A binder for this site has to settle on a loop and a neighboring helix where charged side chains lie among nonpolar ones, and it must make up for any water it strips from those charges. The target is peptidase M20 domain-containing protein C757.05c from Schizosaccharomyces pombe. None of these binders has been made or assayed, and every structure and outcome is computed.

Target sequence: GPLNFGYLSWGQHSILEQDSVQLISHQSLLPAGDNLISLHKSLVEIESLGGNEVNVSDFLKSYLESKGLTVELQRVSSNPTVRDNVYAYLGSQRNTKVVLTSHIDTVNPFLPYYIEGDKIHGRGSCDAKSSVAAQIFAMLELMSEGKVQEGDLSLLFVVGEEIDGIGMKTVANKLNADWEVAIFGEPTENKLGVGHKGNFRFDVYAHGKACHSGYPQEGFSAIEFLLRQCVKLMDTDLPKSKLLGPSTINIGTIEGGAAANILAAEAKAEVFIRVAEDIETIRDIAEDLFDTEHSEIKVIQYSPPQYLDYDIPGMDTVVLAYATDIPYLSDRKMKIYLFGPGSIREAHGPNEYVTFSQLFEGLNGYKRMVMYNLR

Starting minibinder, 117 residues: DIVEITVTYNGETYTYFFMTPRYSIYFILALLRRIARHGAKEVTITVTSEDPEALELLAEAIKAALELLGYKSVEITVEGNKVTITAKDENGKPLSPEELKKALVEALELIEKLEKE

Here is the predicted structure of the unmutated complex.
């Protein structure tokens, strides 16, 4: 019906001919102007799978320069492909009180842009080009409203978050810009992330001595050893965090042996611990159990839990189950927030989407967060 | 059964929460060994629990472990559901990594004896 959008009379016919916003076709409203939805469409339509981000970086440089911003491309690598972070600010002051930051790469595979009802589909439509678009428009709107000036706010868009983290690592080591507040964009359903658990993934390789199973005293079973050590690990109570909840232990795979009548000479387990607190002590426990004369451990992923700022009144909060690039900046003396449109549950899947309302709420959220921290 | 354990050393304070006091002792002992390996001269541990048997077990285990790890002055203060253990390395000689590992094994054996009482 004519009132199902709720904005048909907004400004009493003020902005555009009153085509329904809930029926925003990419043709009737988006192509007519430069707006949040048209920017988001442009970003999603540019393929930027991890390792192949150059086209979206070049687009952002041109777009942001056209808005009057100074833009630096920070070269992360040139081989096998050019990969550039994008840093943008007003005037010549590179150090700003607040930085809005998101990653511009996406996971595989590419998914085409399309709109279905209130959902905007496409690879990266939620994670994290929704945050990129909303952050850009937060800055542009605050500029046009006269609420930010040189030195207040910058934009930082990085490559490689989904694969190697090299973009934010390069920022931490070489960008040489100072901020008092960083606001990271990731799908948080427009809630302030209070933190996320750490990840400790490792493989265990157990070694035995094969022999006929009828004479087990002549050998040493790698499988039996590995099973016993894994049970000891699972029986260890790990600390919980009031904010992040409990640490969890998952023995994701276990394998070994050659045949039923032979003691196993080799066995392997893949272990994933979601860490709520004190990753160093947890690693010591894993090493005590698995770095022995009968086994070794191969660390695959080792990232501590991250705690965040969430002190903005009236904003809902959430604990996040996924890791981010935030740890690369966690040793700096600054406030760090995490906030963005959409749900991570849809983000890496075959049906990735963000809704129009989530995008606009995200935009307003970023404006609120910036203004709170500039006060 | 929730147990709150606060550990202070080198001017930093860390707070841990455990669901199962009996199984938490392995983590606590590993933590204490790591603290001793880093040469901490003073360690304060506060255990808070509504279970008086868990409180007593953990306090005795922590005291014994600290003594085995080389802390010479270990004091216990009890205040309701809270026990504070303070350990100082007065005139102590730092233990080698091998000695610290042996001390952990000895502490685990002692705890097994205490659980059977």
């Amino acid at each position: 019906g004519p009132l199902n959008f709720g904005y048909l009379s907004w400004g009493q016919h003020s902005i555009l001919e009153q085509d329904s916003v809930q029926l925003i076709s990419h043709q009737s409203l988006l192509p007519a102007g430069d707006n949040l939805i048209s920017l988001h469409k442009s970003l999603v339509e540019i393929e930027s799978l991890g390792g192949n981000e150059v086209n979206v970086s070049d687009f952002l440089k041109s777009y942001l320069e056209s808005k009057g911003l100074t833009v630096e491309l920070q070269r992360v690598s040139s081989n096998p492909t050019v990969r550039d972070n994008v840093y943008a600010y007003l005037g010549s002051q590179r150090n700003t009180k607040v930085v809005l930051t998101s990653h511009i790469d996406t996971v595989n595979p590419f998914l085409p842009y399309y709109i279905e009802g209130d959902k905007i589909h496409g690879r990266g439509s939620c994670d994290a080009k929704s945050s990129v678009a909303a952050q850009i428009f937060a800055m542009l709107e605050l500029m046009s409203e006269g609420k930010v000036q040189e030195g207040d706010l910058s934009l930082l868009f990085v490559v490689g978050e989904e694969i190697d983290g090299i973009g934010m690592k390069t920022v931490a080591n070489k960008l040489n810009a100072d901020w008092e507040v960083a606001i990271f964009g990731e799908p948080t359903e427009n809630k302030l992330g209070v933190g996320h658990k750490g990840n400790f993934r490792f493989d265990v390789y157990a070694h035995g001595k094969a022999c006929h199973s009828g004479y087990p005293q002549e050998g040493f079973s790698a499988i039996e050893f590995l099973l016993r050590q894994c049970v000891k690990l699972m029986d260890t109570d790990l600390p919980k965090s009031k904010l992040l909840g409990p640490s969890t232990i998952n023995i994701g795979t276990i394998e070994g042996g050659a045949a039923a009548n032979i003691l196993a000479a080799e066995a392997k387990a893949e272990v994933f611990i979601r860490v709520a607190e004190d990753i160093e002590t947890i690693r010591d426990i894993a090493e005590d159990l698995f770095d022995t004369e009968h086994s070794e451990i191969k660390v695959i992923q080792y990232s501590p839990p991250q705690y965040l700022d969430y002190d903005i009144p009236g904003m809902d909060t959430v604990v996040l189950a996924y890791a981010t690039d935030i740890p690369y900046l966690s040793d700096r003396k600054m406030k760090i927030y995490l906030f963005g449109p959409g749900s991570i549950r849809e983000a890496h899947g075959p049906n990735e989407y963000v809704t129009f309302s989530q995008l606009f709420e995200g935009l307003n959220g970023y404006k609120r967060m910036v203004m709170y921290n500039l006060r | 059964d929730i147990v709150e354990i606060t550990v202070t050393y080198n001017g930093e304070t860390y707070t841990y929460f455990f669901m199962t006091p009996r199984y938490s002792i392995y983590f606590i002992l590993a933590l204490l060994r790591r603290i001793a390996r880093h040469g901490a001269k003073e360690v304060t541990i506060t255990v808070t629990s509504e279970d008086p048997e868990a409180l007593e077990l953990l306090a005795e285990a922590i005291k014994a472990a600290l003594e085995l790890l080389g802390y010479k002055s270990v004091e216990i203060t009890v205040e309701g559901n809270k026990v504070t253990i303070t350990a100082k390395d007065e005139n102590g000689k730092p233990l080698s990594p091998e000695e610290l590992k042996k001390a952990l094994v000895e502490a685990l054996e002692l705890i097994e004896k205490l659980e059977k009482e």

Each trial mutates the template, meaning the best design so far, and is compared with it. The first template is the starting design, which has no reliable placement on the target.

Trial 1 makes M19N and A30L, and the pair is predicted to weaken binding. A methionine in a binder loop becomes a shorter, polar asparagine, while an alanine in helix 1 grows into leucine. Neither design docks convincingly, so contacts cannot explain the difference. Both mutations are dropped.

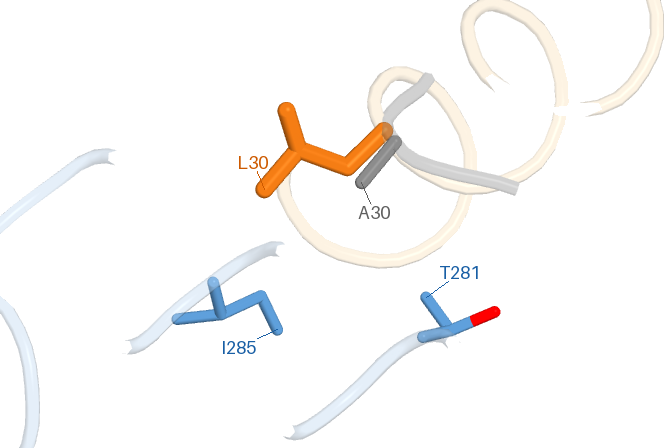
A30L is shown with target Thr281 and Ile285, with the old side chain gray, the new one orange and target residues blue, as in all close-ups. The close-ups each come from a single predicted structure, whose polar contacts are dashed; the discussion ignores those that don't recur across predictions.

Trial 2 pairs F17Y with A30L, which is also predicted to weaken binding. Tyrosine adds a hydroxyl to a ring on the binder's strand 2, but the placement remains too uncertain to say what it touches. The starting design stays as the template.

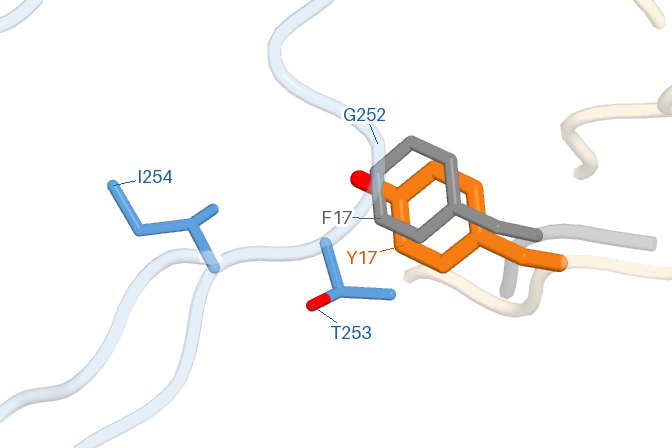
F17Y is shown with target Gly252, Thr253 and Ile254, with the old binder laid onto the new pose.

In trial 3, F17Y and A30I are predicted to strengthen binding. The binder now takes a defined position. Its Tyr17 forms a backbone-to-backbone hydrogen bond with target Lys240, lies against Lys240 and Lys242, and hydrogen bonds to the latter. Binder Ile30 nestles among Thr281, Asp284, Ile285 and Asp288 on the target helix.

This variant differs from the previous one only in having isoleucine instead of leucine at position 30, so that choice matters, at least alongside Tyr17. Isoleucine branches closer to the backbone, and that shape probably fits the helix surface better. The contribution of Tyr17 is not isolated. Both mutations enter the template.

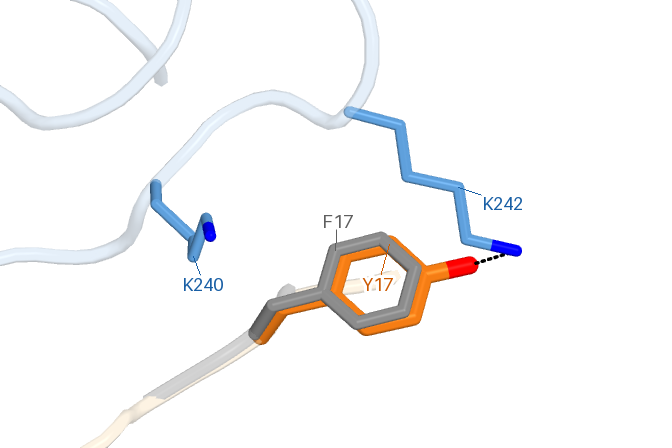
F17Y is shown with target Lys240 and Lys242.

Trial 4 introduces Y16H and Y23I, and predicted binding weakens sharply. In the template, Tyr16 on strand 2 rests against target Pro239, Glu277 and Asp278 and hydrogen bonds to Asp278. Binder Tyr23, in helix 1, touches target Asp237 and shares a backbone hydrogen bond with it. The variant has no dependable pose. Histidine may be too short to replace the tyrosine, though either mutation could be responsible, and neither is kept.

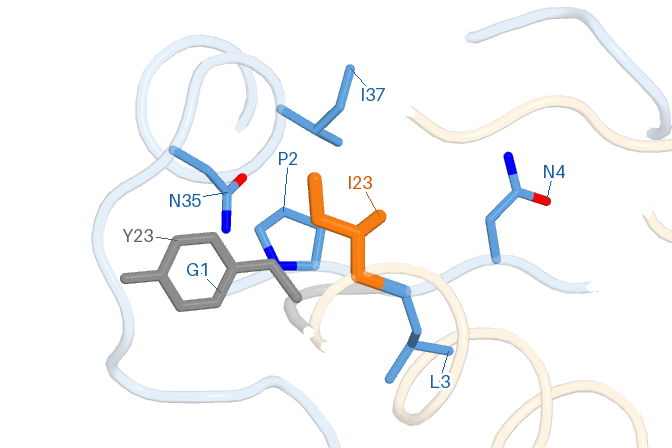
Y23I is shown with target Gly1, Pro2, Leu3, Asn4, Asn35 and Ile37, with the old binder laid onto the new pose.

Trial 5 combines M19E and V105R and is predicted to strengthen binding. Binder Met19 makes a backbone hydrogen bond to target Asp237 and leans on Lys240. Glutamate keeps both contacts and adds a salt bridge to that lysine. Position 105, in the binder's helix 3, has no persistent contact before or after. The salt bridge is the visible explanation, but arginine could also help through longer-range attraction to this acidic site. Both mutations are carried forward.

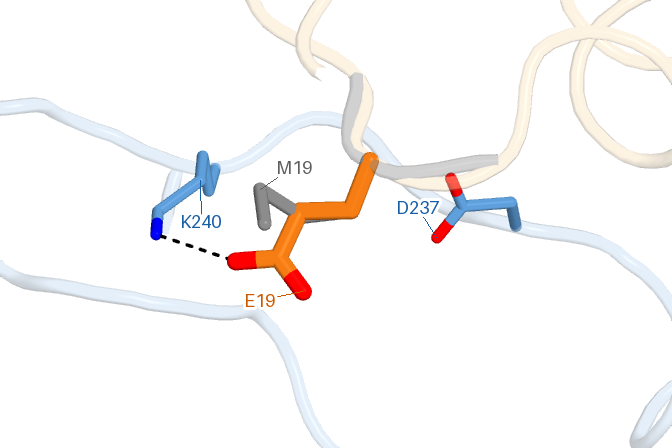
M19E is shown with target Asp237 and Lys240.

Trial 6 makes T20K, Y26F and H38K, leaving predicted binding about the same. In the binder loop, Lys20 keeps threonine's packing and backbone hydrogen bond with target Asp237. In helix 1, Phe26 still covers target Thr236, Ile285 and Leu289 but lacks tyrosine's hydrogen bond to Asp288, and position 38 makes no lasting contact with either side chain. Binder Tyr16 and Tyr17 also stop packing against target Glu277 and Lys240, respectively. The hydroxyl at position 26 seems dispensable, unless the other mutations offset its loss. The template is unchanged.

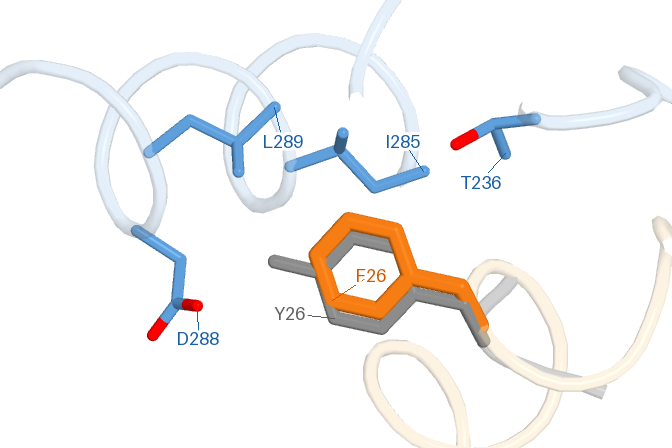
Y26F is shown with target Thr236, Ile285, Asp288 and Leu289.

Trial 7, Y16W with R105V, is predicted to weaken binding greatly. The binder can no longer be placed with confidence. Its Arg105 has no steady partner in the template, so suspicion falls on Tyr16 and its contacts with target Pro239, Glu277 and Asp278. Tryptophan is bulkier and holds its hydrogen bond donor in a different place, which may spoil the fit. Both mutations are discarded.

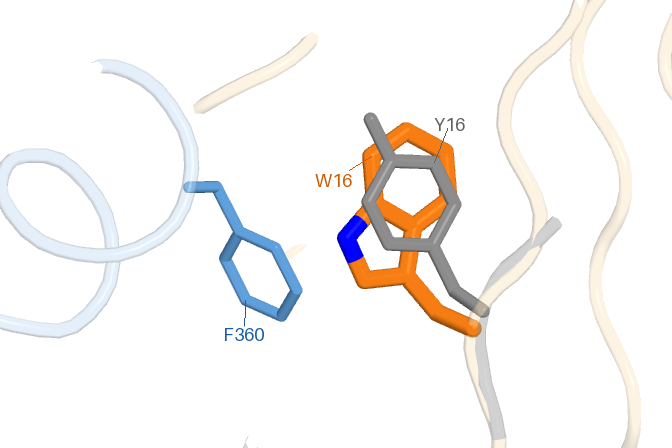
Y16W is shown with target Phe360, with the old binder laid onto the new pose.

With T20G, Y26W and H38Q, trial 8 is predicted to weaken binding. Binder Gly20 loses the backbone hydrogen bond and only grazes target Asp237. Binder Trp26 still meets target Thr236, Ile285 and Leu289 without bonding to Asp288, and position 38 remains disengaged. Binder Tyr17, Phe18 and Ile30 lose their packing against target Lys240, Asp237 and Asp288, respectively, although binder Arg37 gains a salt bridge to Asp284. Glycine may loosen the loop, or the larger ring may shift the helix. The template stands.

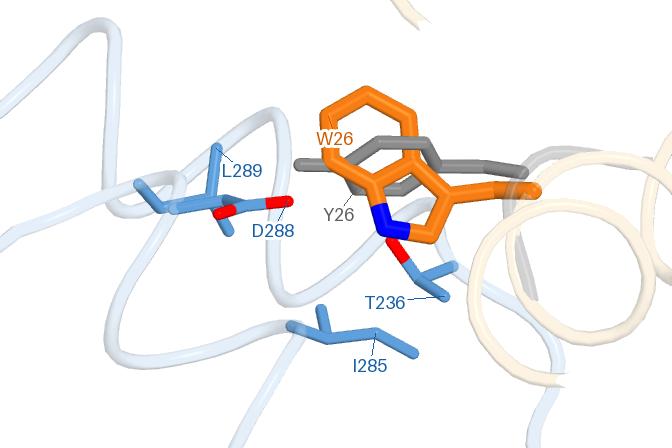
Y26W is shown with target Thr236, Ile285, Asp288 and Leu289.

Trial 9 tries F18M and R105V, and the prediction is weaker binding. On the binder's strand 2, Phe18 spans target Asp237, Leu238 and Pro239, whereas methionine reaches only the last two. Position 105 has no stable contact in either design. A new hydrogen bond from binder Ser24 to target Asp237 and a salt bridge from binder Arg37 to Asp284 do not compensate. A flat ring may suit this loop better than a flexible chain, but the lost positive charge could also matter. Neither mutation is retained.

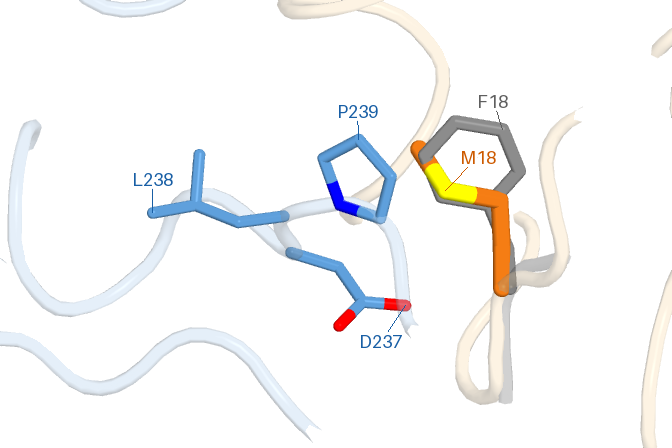
F18M is shown with target Asp237, Leu238 and Pro239.

Trial 10 brings in I2E, Y23K and H38R, which together are predicted to strengthen binding greatly. Two binder positions without steady contacts now form salt bridges: Glu2, in a loop, with target Lys240, and Arg38, in helix 1, with target Glu280. Binder Lys23 preserves tyrosine's packing and backbone hydrogen bond with target Asp237 and also reaches Asp235. Each mutation puts a charge near its opposite, a plausible source of the gain, though their shares cannot be separated. All three join the template.

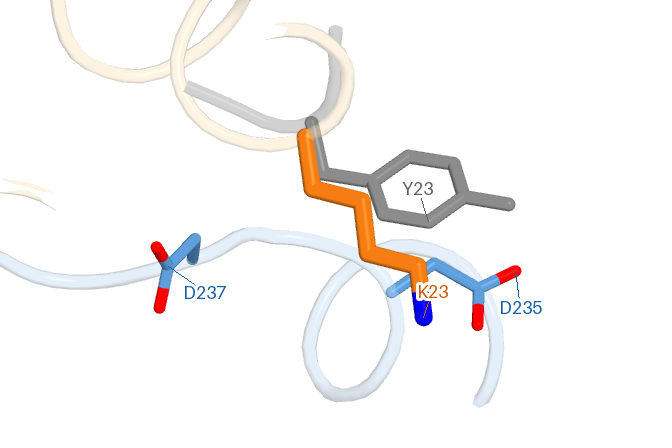
Y23K is shown with target Asp235 and Asp237.

Trial 11 is R105K alone, and predicted binding hardly moves. In the current template, binder Arg105 does form a salt bridge with target Asp288. Lysine holds no such contact, and binder Lys23 also slips off target Asp235. This particular bridge therefore seems to add little, perhaps because a nearby positive charge is enough. The template keeps arginine.

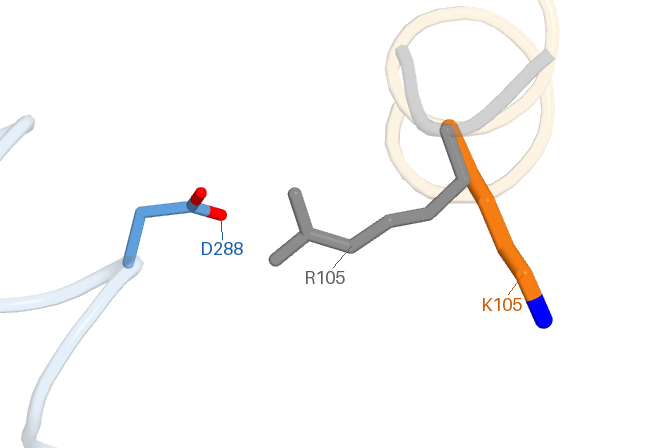
R105K is shown with target Asp288.

Trial 12, R34N, is predicted to weaken binding. From the binder's helix 1, Arg34 forms salt bridges with target Asp278, Glu280 and Asp284, packs against Glu280 and Thr281, and hydrogen bonds to Thr281. Asparagine manages only a hydrogen bond to Asp284, and the bridge from binder Arg38 to Glu280 disappears too. Binder Glu2 gains a bridge to target Lys242 and binder Glu19 gains packing on Lys240, without making up the difference. The acidic cluster appears to need the reach and charge of arginine, which stays.

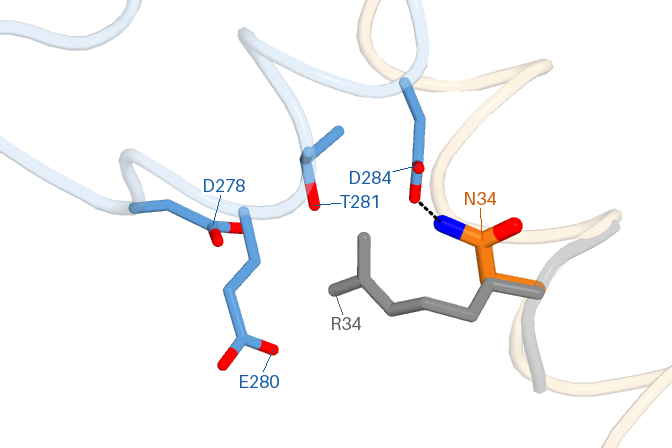
R34N is shown with target Asp278, Glu280, Thr281 and Asp284.

In trial 13, Y16V is predicted to weaken binding severely. Binder Tyr16 packs against target Pro239 and Asp278 and hydrogen bonds to the aspartate, while the valine variant finds no trustworthy pose. This single mutation isolates the importance of position 16. Taken with the histidine and tryptophan variants, it suggests that the spot needs both a ring of the proper size and a well-placed hydroxyl. Tyrosine remains in the template.

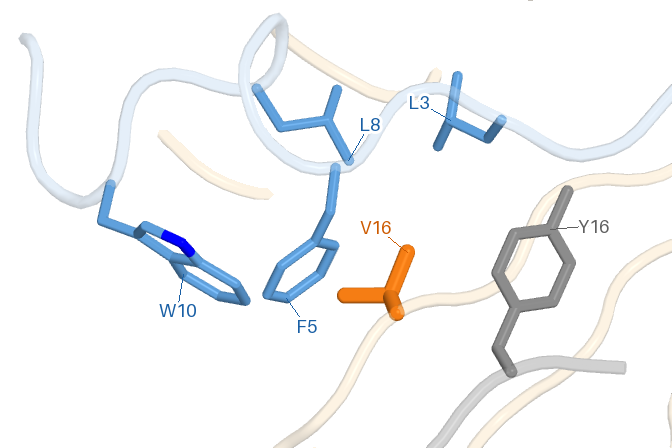
Y16V is shown with target Leu3, Phe5, Leu8 and Trp10, with the old binder laid onto the new pose.

Trial 14 makes T20N, with essentially no change in predicted binding. Like threonine, binder Asn20 touches target Asp237 and makes a backbone hydrogen bond to it. Binder Glu19 and Tyr26 gain packing on target Lys240 and Lys232, respectively, and binder Arg37 bridges to Asp284, all without evident benefit. Since threonine, lysine and asparagine each preserve the bond, backbone geometry probably matters more here than side-chain identity. The mutation is not adopted.

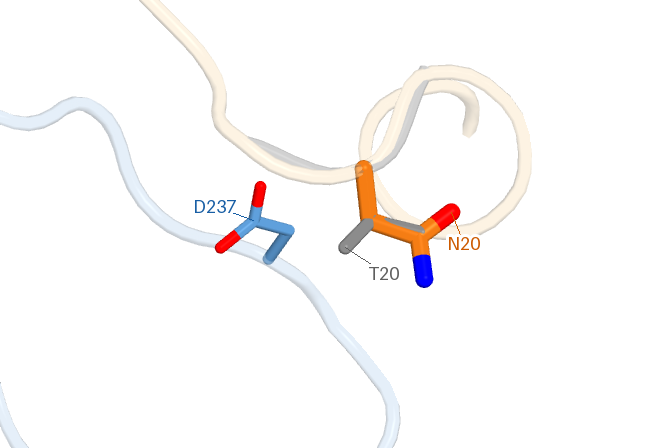
T20N is shown with target Asp237.

The best design is the one from trial 10, carrying I2E, F17Y, M19E, Y23K, A30I, H38R and V105R. It has a confidently modelled interface and is predicted to bind far more strongly than the start.

Final sequence: DEVEITVTYNGETYTYYFETPRKSIYFILILLRRIARRGAKEVTITVTSEDPEALELLAEAIKAALELLGYKSVEITVEGNKVTITAKDENGKPLSPEELKKALREALELIEKLEKE

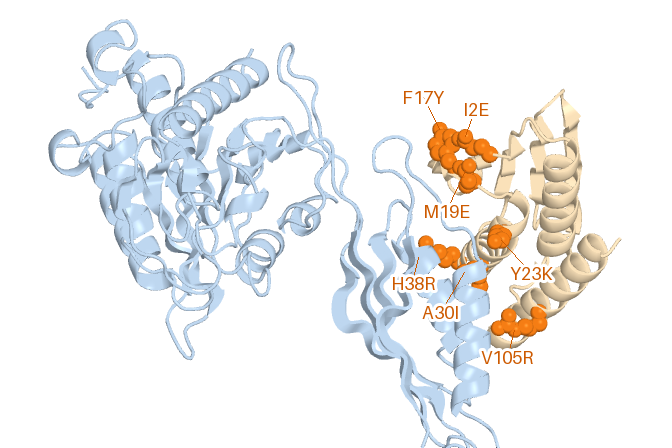
The whole final complex is shown with the target pale blue, the binder pale orange and the side chains that differ from the start as orange spheres.

The predictions favor a binder that lays an aromatic strand along the target loop from Asp237 to Lys242. Binder Tyr16 has the strongest support, with its packing on target Pro239 and hydrogen bond to Asp278, and binder Tyr17 and Phe18 extend the contact. Backbone hydrogen bonds at binder positions 17, 19, 20 and 23 fasten this edge. Against the target helix, the favored binder residues are isoleucine at 30 and a tyrosine or perhaps phenylalanine at 26, alongside Phe27, which is never varied.

Around that core, the predictions favor complementary charge. Binder Arg34 engages the target's Asp278, Glu280 and Asp284 cluster, flanked by binder Arg38 and the unvaried Arg33. Binder Lys23 lies beside target Asp235 and Asp237, and glutamates at binder positions 2 and 19 pair with target Lys240, although the charges at 2, 19, 23 and 38 are supported only by grouped mutations. Binder position 105 accepts arginine or lysine. The changes to avoid in the binder are replacing Tyr16, putting leucine at 30 and putting a short neutral residue at 34. Glycine at 20, tryptophan at 26 and methionine at 18 also look unfavorable, but each is seen only in combination with other mutations.